Mutations in an antibody Fv modelled against a PCI domain-containing protein

The target was a PCI domain-containing protein from Bacillales, and the sequence used may represent one domain of it. The site was largely helical, with some loop residues, and mixed hydrophobic with charged side chains. All structures and binding effects described here were predicted by computation, and none was measured.

Target sequence: METEELYQYVSSMITSSTHRPKYMSISTVKVADLLGVPLSDVENGLNELIADGRLTTTKLDQPPYKEVFMLQ

Starting Fv: VH: QVQLVQSGAEVKKPGASVKVSCKASGYNFDLDTFHWVRQAPGQGLEWMGRILITLDEKKYAPRLQDRVTMTRDTSTSTVYMELSSLRSEDTAVYYCARDRFEEPEEFYWGQGTTVTVSS VL: DVVMTQSPLSLPVTLGQPASISCKSSQSLPEDIQKELFNWFQQRPGQSPRRLIYEASNRASGVPDRFSGSGSGTDFTLKISRVEAEDVGVYYCMQRYRGSLTFGQGTRLEIK

The predicted pose of the binder on its target:
């Protein structure tokens, strides 16, 4: 799977968020299942997007302190 | 809340094609995955395939892949399933189902479309 | 191909009594992944299916708390603590697998 397809899908998910600033809790398991690709492809693709500065992560400051994704 | 409204019942002859529509009301149609699932009389649920709206990406059940086509029209928030070369065993209720697993996670079914294939 | 096997296929129950439905997947995945992809649906007579349980144990919106799901490995269970008349219908387990959905054969719940 191309990293750009992953970005397009993840970007659409984050853009749909009603949170302010926009963020989304993303299950890599469900994304991999939906796209029909190995989990490692999604994990590697997300890591690449973070390293390239197209995505960022943060922890929410309320329990359970979830890791969430945001666009850069 | 999103509602799914499907096109009306159809009666077809063997060898014909049928195209069923499923109109979604609500926002963010592009985020969704739409599945098509059919149910022959007195039988269980059979997954036919799905379309991922954002990427226009389709996956079909292997048994049907030569006869099924799924499409979308984002301007009308509508998905379509077309089944060709109909046989009597294709007689079933055809459901669309909207699959959204981001916050909040949702999975909703249309009302179903009865397709009857008879000579 | 993934096969989901439900037991029993026919379940007559007395009103107010508990009911239990089992589902076994032929495809083994890591336990936390498999739970995340596992669902239960209810189809009342003449109606479309509706989701009861997602992620093996989470009730969908509007589902009464008498419904509960559990499971580990490839074995999952749906329980109804006290069956009501409106619970009549067919219950399906479903597992997502590589972009497709696989349903069990269905369990027909009836009031005896």
């Amino acid at each position: 799977m191309e990293t750009e397809e992953l970005y397009q899908y993840v970007s659409s998910m984050i853009t749909s968020s009603t949170h302010r600033p926009k963020y989304m809790s993303i299950s890599t398991v469900k994304v991999a299942d939906l796209l029909g690709v190995p989990l490692s492809d999604v994990e590697n693709g997300l890591n690449e997007l973070i390293a390239d500065g197209r995505l960022t992560t943060t922890k929410l400051d309320q329990p359970p302190y979830k890791e969430v994704f945001m666009l850069q | 809340q999103v509602q799914l409204v499907q096109s009306g019942a159809e009666v077809k002859k063997p060898g014909a094609s049928v195209k069923v529509s499923c109109k979604a009301s609500g926002y963010n149609f592009d985020l969704d995955t739409f599945h098509w699932v059919r149910q022959a009389p007195g039988q269980g649920l059979e997954w036919m395939g799905r379309i991922l709206i954002t990427l226009d990406e389709k996956k079909y059940a292997p048994r049907l892949q030569d006869r099924v086509t799924m499409t979308r029209d984002t301007s009308t928030s509508t998905v379509y399933m077309e089944l060709s070369s109909l046989r009597s065993e294709d007689t079933a209720v055809y459901y669309c189902a909207r699959d959204r697993f981001e916050e909040p996670e949702e999975f909703y079914w249309g009302q179903g479309t009865t397709v009857t294939v008879s000579s | 191909d993934v096969v989901m096997t439900q037991s029993p296929l026919s379940l007559p129950v007395t009103l107010g009594q508990p009911a239990s439905i089992s589902c076994k997947s032929s495809q083994s995945l890591p336990e936390d992944i498999q739970k995340e992809l596992f669902n239960w649906f209810q189809q009342r007579p003449g109606q479309s299916p509706r989701r009861l349980i997602y992620e093996a144990s989470n009730r969908a919106s509007g589902v009464p708390d008498r419904f509960s799901g559990s499971g580990s490995g490839t074995d999952f269970t749906l329980k109804i603590s006290r069956v009501e008349a409106e619970d009549v219908g067919v219950y399906y387990c479903m597992q997502r697998y590589r972009g497709s959905l696989t349903f069990g054969q269905g369990t027909r719940l009836e009031i005896k």

Binder residues carry the prefix H: (heavy chain) or L: (light chain) and are numbered sequentially along each chain; target residues have no prefix. In the starting model, the heavy-chain loops covered a hydrophobic patch around Y9, M13 and L34. CDR-L1 lay against V29, the CDR-L3 backbone hydrogen-bonded to D33, and H:E105 and L:E55 formed salt bridges with K30. Each step was made on the running best, initially the starting Fv, and compared with it.

Step 1 combined H:L55→Y and L:L37→I, and predicted affinity decreased sharply. H:L55 in CDR-H2 had rested against Q8, and L:L37 in CDR-L1 against V29 and D33. The variant could not be placed reliably on the target, so neither the larger aromatic ring nor the shifted branch could be tied to a particular contact. The starting Fv was retained.

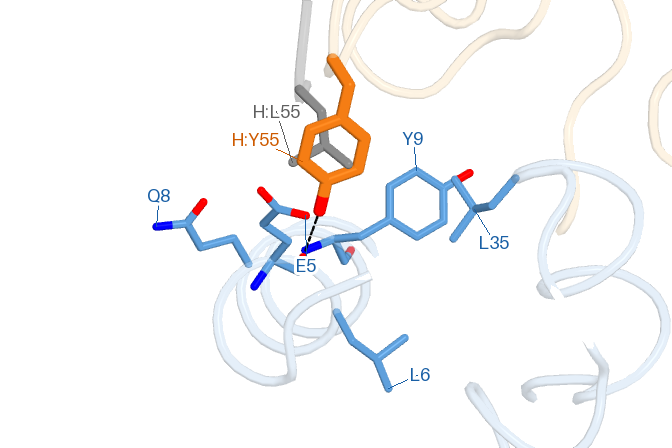
H:L55→Y near E5, Q8, Y9 and L35, with the old side chain in gray, the new one in orange and target residues in blue. Only one of the repeated predictions is pictured each time, with dashes for its possible hydrogen bonds; some don't hold up in repeat predictions, and the text doesn't count them.

Step 2, H:F101→W with H:E102→I in CDR-H3, was predicted to be neutral. The phenylalanine had touched Y9, M13, K30, V31 and L34, whereas the larger tryptophan kept only K30 and L34. Isoleucine lay against M13, as the glutamate had. The added bulk and hydrophobicity brought no evident advantage, and the pair was not kept.

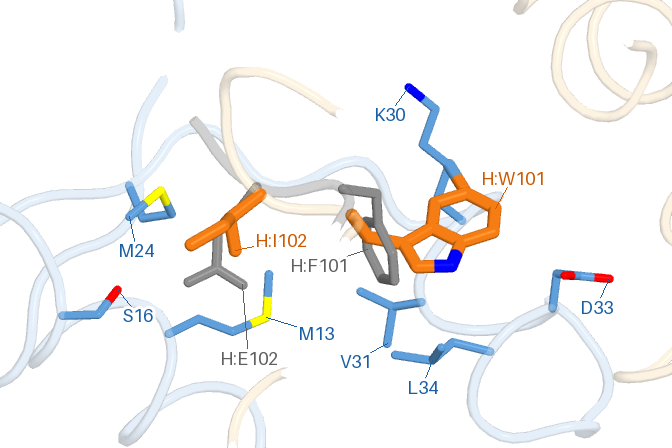
H:F101→W and H:E102→I with target residues M13, K30, V31 and L34.

In step 3, H:L55→Y was paired with L:R98→H, and the result was predicted to be deleterious. H:L55 had contacted Q8, and L:R98 in CDR-L3 had bonded to D33 through its backbone. The new binding geometry was too uncertain to explain the decline.

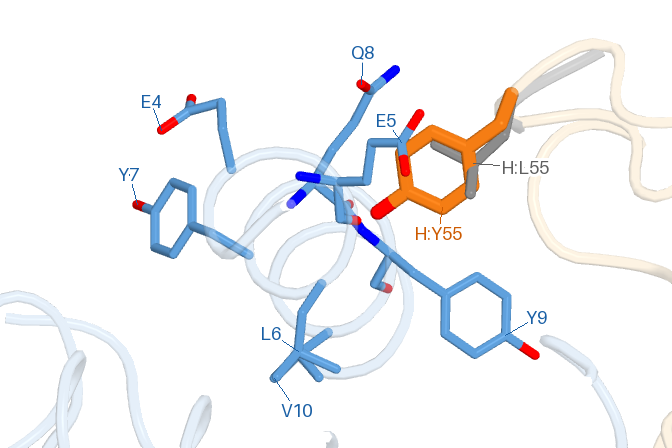
H:L55→Y, overlaid on the earlier design's pose, beside target residues E4 to V10.

Step 4 introduced H:T54→S and H:F101→E, which decreased predicted affinity. Serine, lacking the threonine methyl group, only grazed Y9. The glutamate reached S27 and hydrogen-bonded to its backbone, and it stayed against M13 and K30, but it gave up Y9, V31 and L34. The new polar bond probably did not compensate for the hydrophobic packing lost at the two positions.

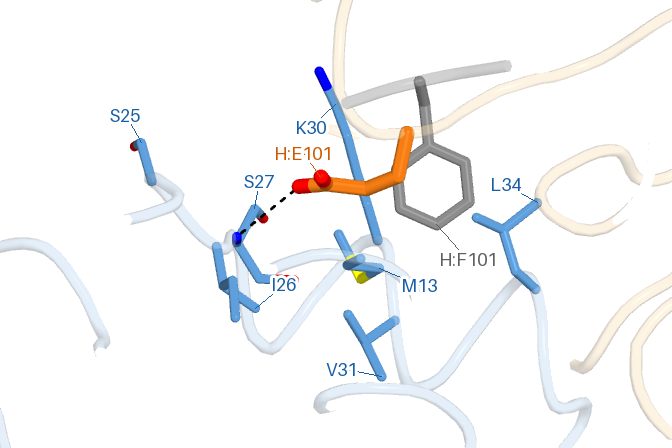
H:F101→E among M13, S27, K30, V31 and L34.

Step 5, H:L55→T with L:L37→Y, was predicted to be strongly deleterious. A small polar residue replaced the leucine at Q8, and a bulky ring replaced the one at V29 and D33. Crowding by the tyrosine was plausible, but no dependable model of the complex was obtained, and the two effects could not be separated.

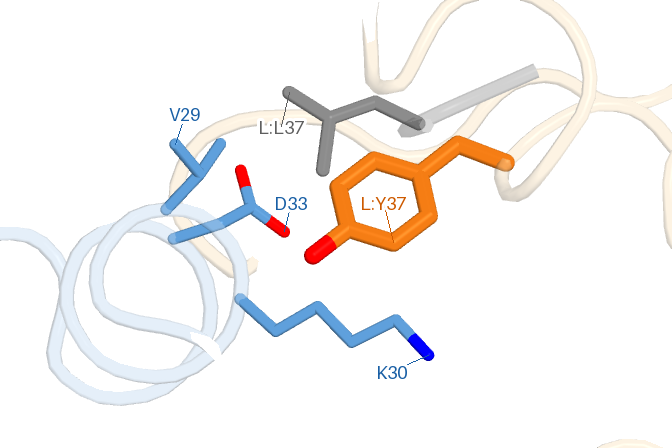
L:L37→Y beside V29, K30 and D33.

With H:E103→Y and L:G99→N in step 6, predicted affinity decreased. H:E103 in CDR-H3 had formed a salt bridge with K66, while the tyrosine found no lasting partner. The asparagine preserved the glycine's backbone hydrogen bonds to D33 and added contact with L34 and G36. Elsewhere, H:E105 lost its salt bridge with K30 and H:F101 left Y9, so lost charge pairing may have outweighed the added packing.

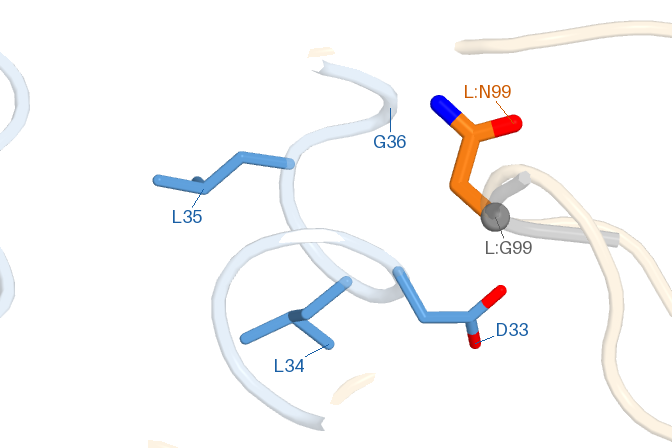
L:G99→N with target residues D33, L34, L35 and G36.

Step 7 made H:L52→I and H:F101→D and was predicted to be deleterious. Isoleucine in CDR-H2 kept the leucine's contacts with Y9 and L34, but aspartate retained only K30 from the phenylalanine's surroundings. The salt bridges from H:E103 to K66 and from H:E105 to K30 disappeared. H:L55 gained contact with E5, and H:E57 came close to that like charge. As in step 4, a carboxylate at H:101 seemed poorly suited to the hydrophobic patch.

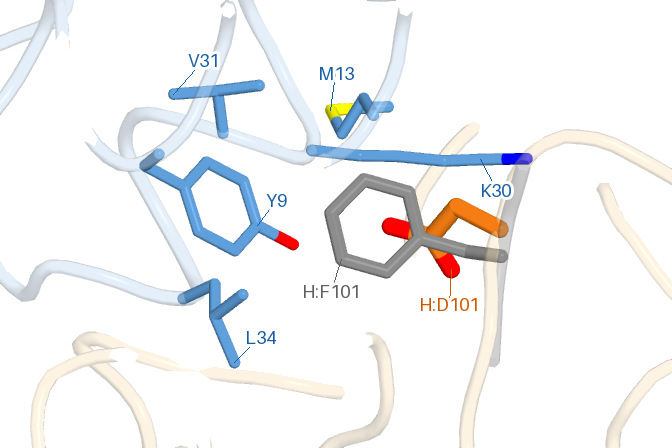
H:F101→D among Y9, M13, K30, V31 and L34.

In step 8, H:L55→S and L:R98→L left predicted affinity about unchanged. Serine lost the contact with Q8, and the new leucine only brushed D33 and G36, without the earlier backbone bond. H:F101 gained M24, S25 and I26, while both it and H:L52 left Y9, and H:R50 lost its hydrogen bond to the L34 backbone. Gains and losses may have cancelled. The starting Fv remained the running best.

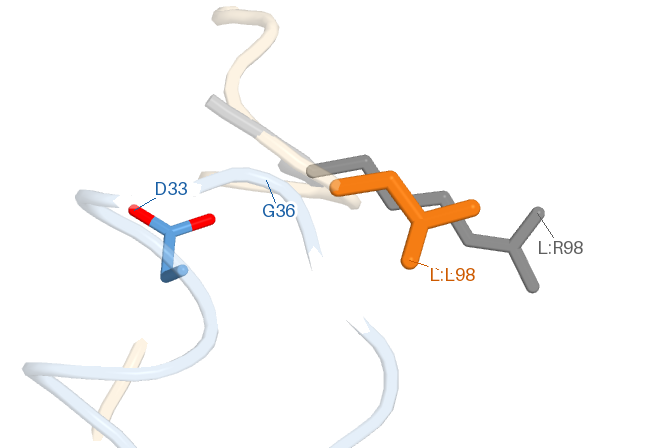
L:R98→L beside D33 and G36.

Step 9 placed L:Y97→R and L:G99→N together in CDR-L3, and predicted affinity decreased. Both original residues had held D33 through their backbones. Side chains can influence such bonds by altering the shape of a loop, but the variant's placement was too doubtful to show whether that had happened.

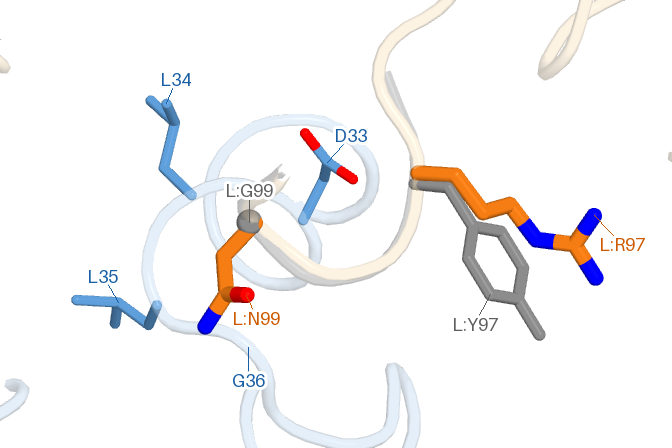
L:Y97→R and L:G99→N with target residues D33 to G36.

Step 10, the single mutation H:F101→L, was predicted to be beneficial. Leucine kept K30 and L34 but no longer reached Y9, M13 or V31, and H:N28 gained contact with S16. The smaller footprint did not itself explain the improvement. One possibility was that a compact aliphatic group fitted against L34 and the hydrocarbon stem of K30 more easily than a ring, without the cost of burying an acid. This variant became the running best.

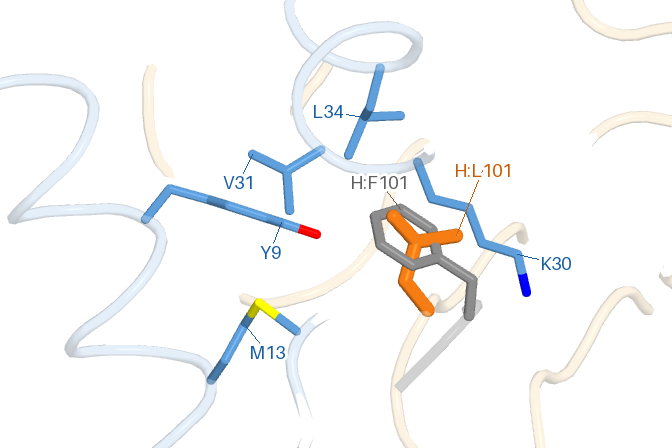
H:F101→L among Y9, M13, K30, V31 and L34.

Step 11 made L:L37→V alone and produced a large decrease in predicted affinity. Leucine had lain against V29 and D33; with valine, no trustworthy arrangement of the complex emerged. Valine is shorter and branches next to the backbone, so it may have been unable to fill the same space. This result suggested that L:37 had also contributed to the large losses in steps 1 and 5.

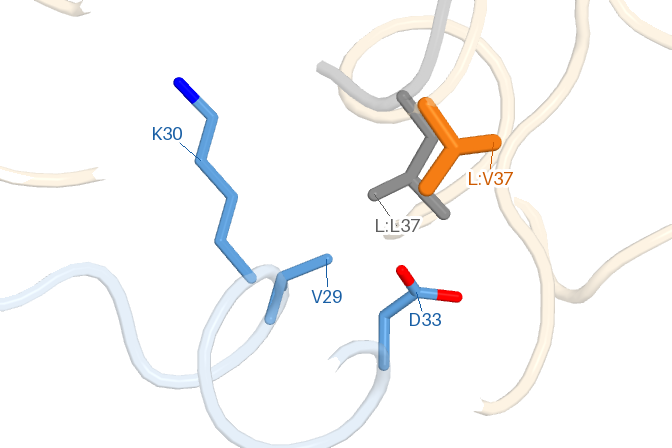
L:L37→V beside V29, K30 and D33.

Step 12, H:E57→F with L:L37→M, was predicted to be deleterious. Phenylalanine in CDR-H2 settled against L35, which the glutamate had scarcely reached, and methionine kept V29 and D33 while adding K30. These contacts did not account for the decline, although fixing a flexible methionine in place may have carried a cost. Neither mutation was retained.

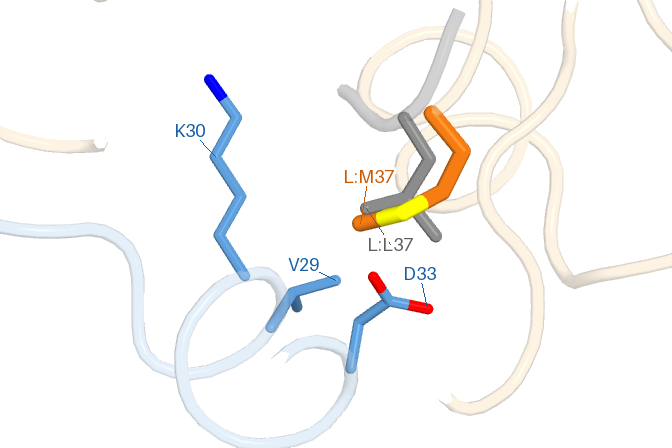
L:L37→M with target residues V29, K30 and D33.

In step 13, H:L101→I and L:D32→Y together increased predicted affinity. Isoleucine held K30 and L34 and also reached V31. In CDR-L1, where the aspartate had made no consistent contact, tyrosine lightly touched V29 and L39. Meanwhile H:N28 left S16, H:T54 left Y9, and H:E57 approached the like-charged E5. Better hydrophobic coverage may have outweighed these changes, though neither mutation was tested alone. Both were carried forward.

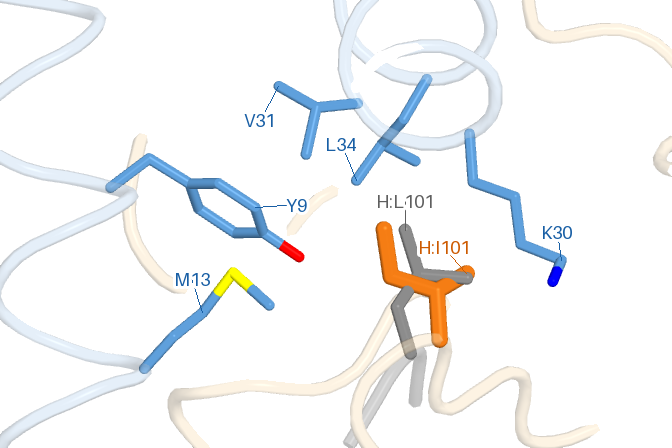
H:L101→I among Y9, M13, K30, V31 and L34.

Step 14 combined H:E57→K with L:G99→A and was predicted to be beneficial. Lysine turned the like-charge approach to E5 into a salt bridge, and alanine preserved the backbone hydrogen bonds to D33. L:Y32 settled more firmly on V29, while H:L31 lost contact with S16 and H:E102 with M24. The charge reversal offered a ready explanation, but alanine might also have steadied CDR-L3, being less flexible than glycine. The pair entered the running best.

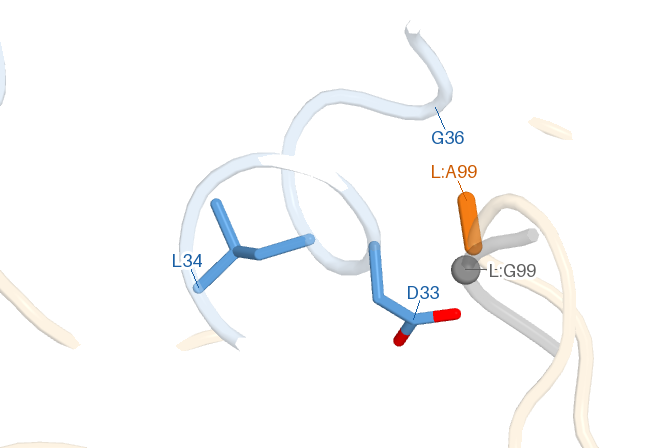
L:G99→A beside D33, L34 and G36.

Step 15 introduced H:L55→N and L:R98→N, and predicted affinity decreased. The heavy-chain asparagine gave up Q8 and only skimmed E5, whereas the light-chain asparagine kept the backbone bond to D33. H:E102 regained M24, but packing was lost between H:L31 and M13, H:L52 and Y9, and L:E36 and K30. The interface appeared to have loosened beyond the mutated sites, and the pair was dropped.

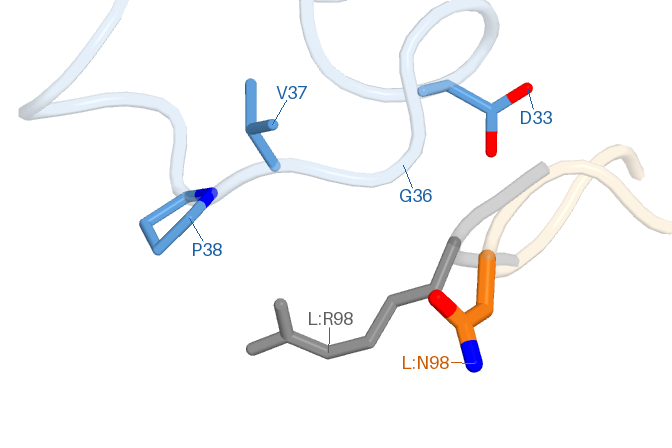
L:R98→N with target residues D33, G36, V37 and P38.

Step 16, L:A99→H alone, was predicted to be deleterious. Histidine kept the backbone bonds to D33 and added contact with G36, so no lost interaction explained the result. Together with the asparagine variants of steps 6 and 9, it suggested that a larger polar side chain was hard to accommodate so near the target backbone. Alanine was retained.

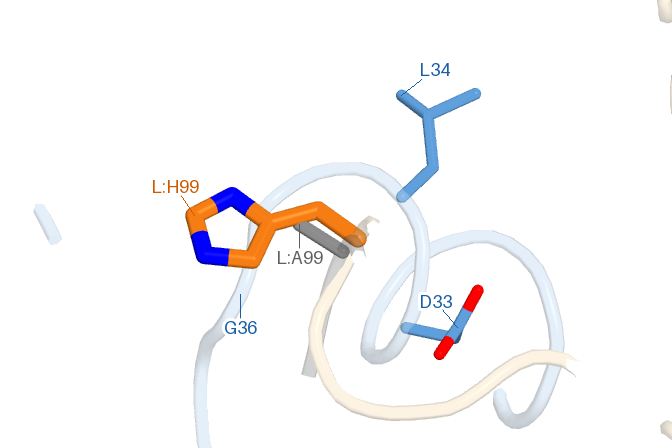
L:A99→H beside D33, L34 and G36.

The best design overall was that of step 14, which differed from the start by H:E57→K, H:F101→I, L:D32→Y and L:G99→A. Its predicted affinity was far higher than that of the starting Fv, and its interface was modelled with confidence.

Final Fv: VH: QVQLVQSGAEVKKPGASVKVSCKASGYNFDLDTFHWVRQAPGQGLEWMGRILITLDKKKYAPRLQDRVTMTRDTSTSTVYMELSSLRSEDTAVYYCARDRIEEPEEFYWGQGTTVTVSS VL: DVVMTQSPLSLPVTLGQPASISCKSSQSLPEYIQKELFNWFQQRPGQSPRRLIYEASNRASGVPDRFSGSGSGTDFTLKISRVEAEDVGVYYCMQRYRASLTFGQGTRLEIK

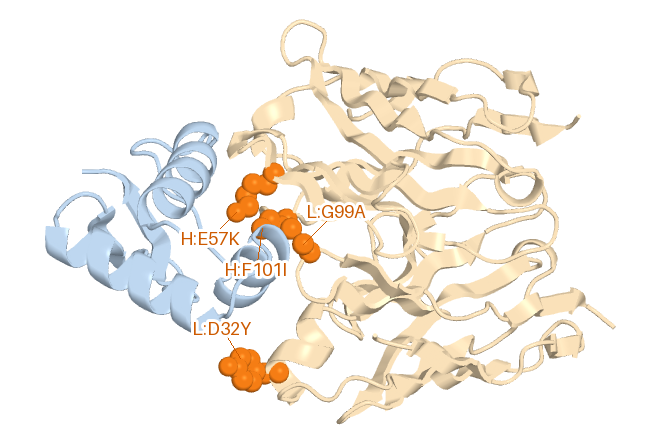
The whole final complex, with the target in pale blue, the binder in pale orange and the side chains that differ from the start as orange spheres.

Taken together, the predictions favored aliphatic packing on the helix running from V29 to L34, surrounded by complementary charges. At H:101, against K30, V31 and L34, they preferred isoleucine or leucine to an aromatic ring. At L:37, against V29 and D33, every variant that replaced leucine fared worse. L:Y32, L:I33 and L:E36 also covered V29, while H:L31, H:L52 and H:L55 supplied leucines along Q8, Y9, S12 and M13. The acidic H:E105, L:E36 and L:E55 paired with K30, and lysine at H:57 with E5, although H:K57 and L:Y32 were each favored only alongside another mutation. H:R50 bonded to the L34 backbone, and the backbone of L:97 to L:99 held D33, with a small residue preferred at L:99. The predictions argued against shortening or reshaping L:L37 and against larger polar residues at L:99. On the weaker evidence of paired mutations, they also disfavored acids at H:101 and most replacements of H:L55.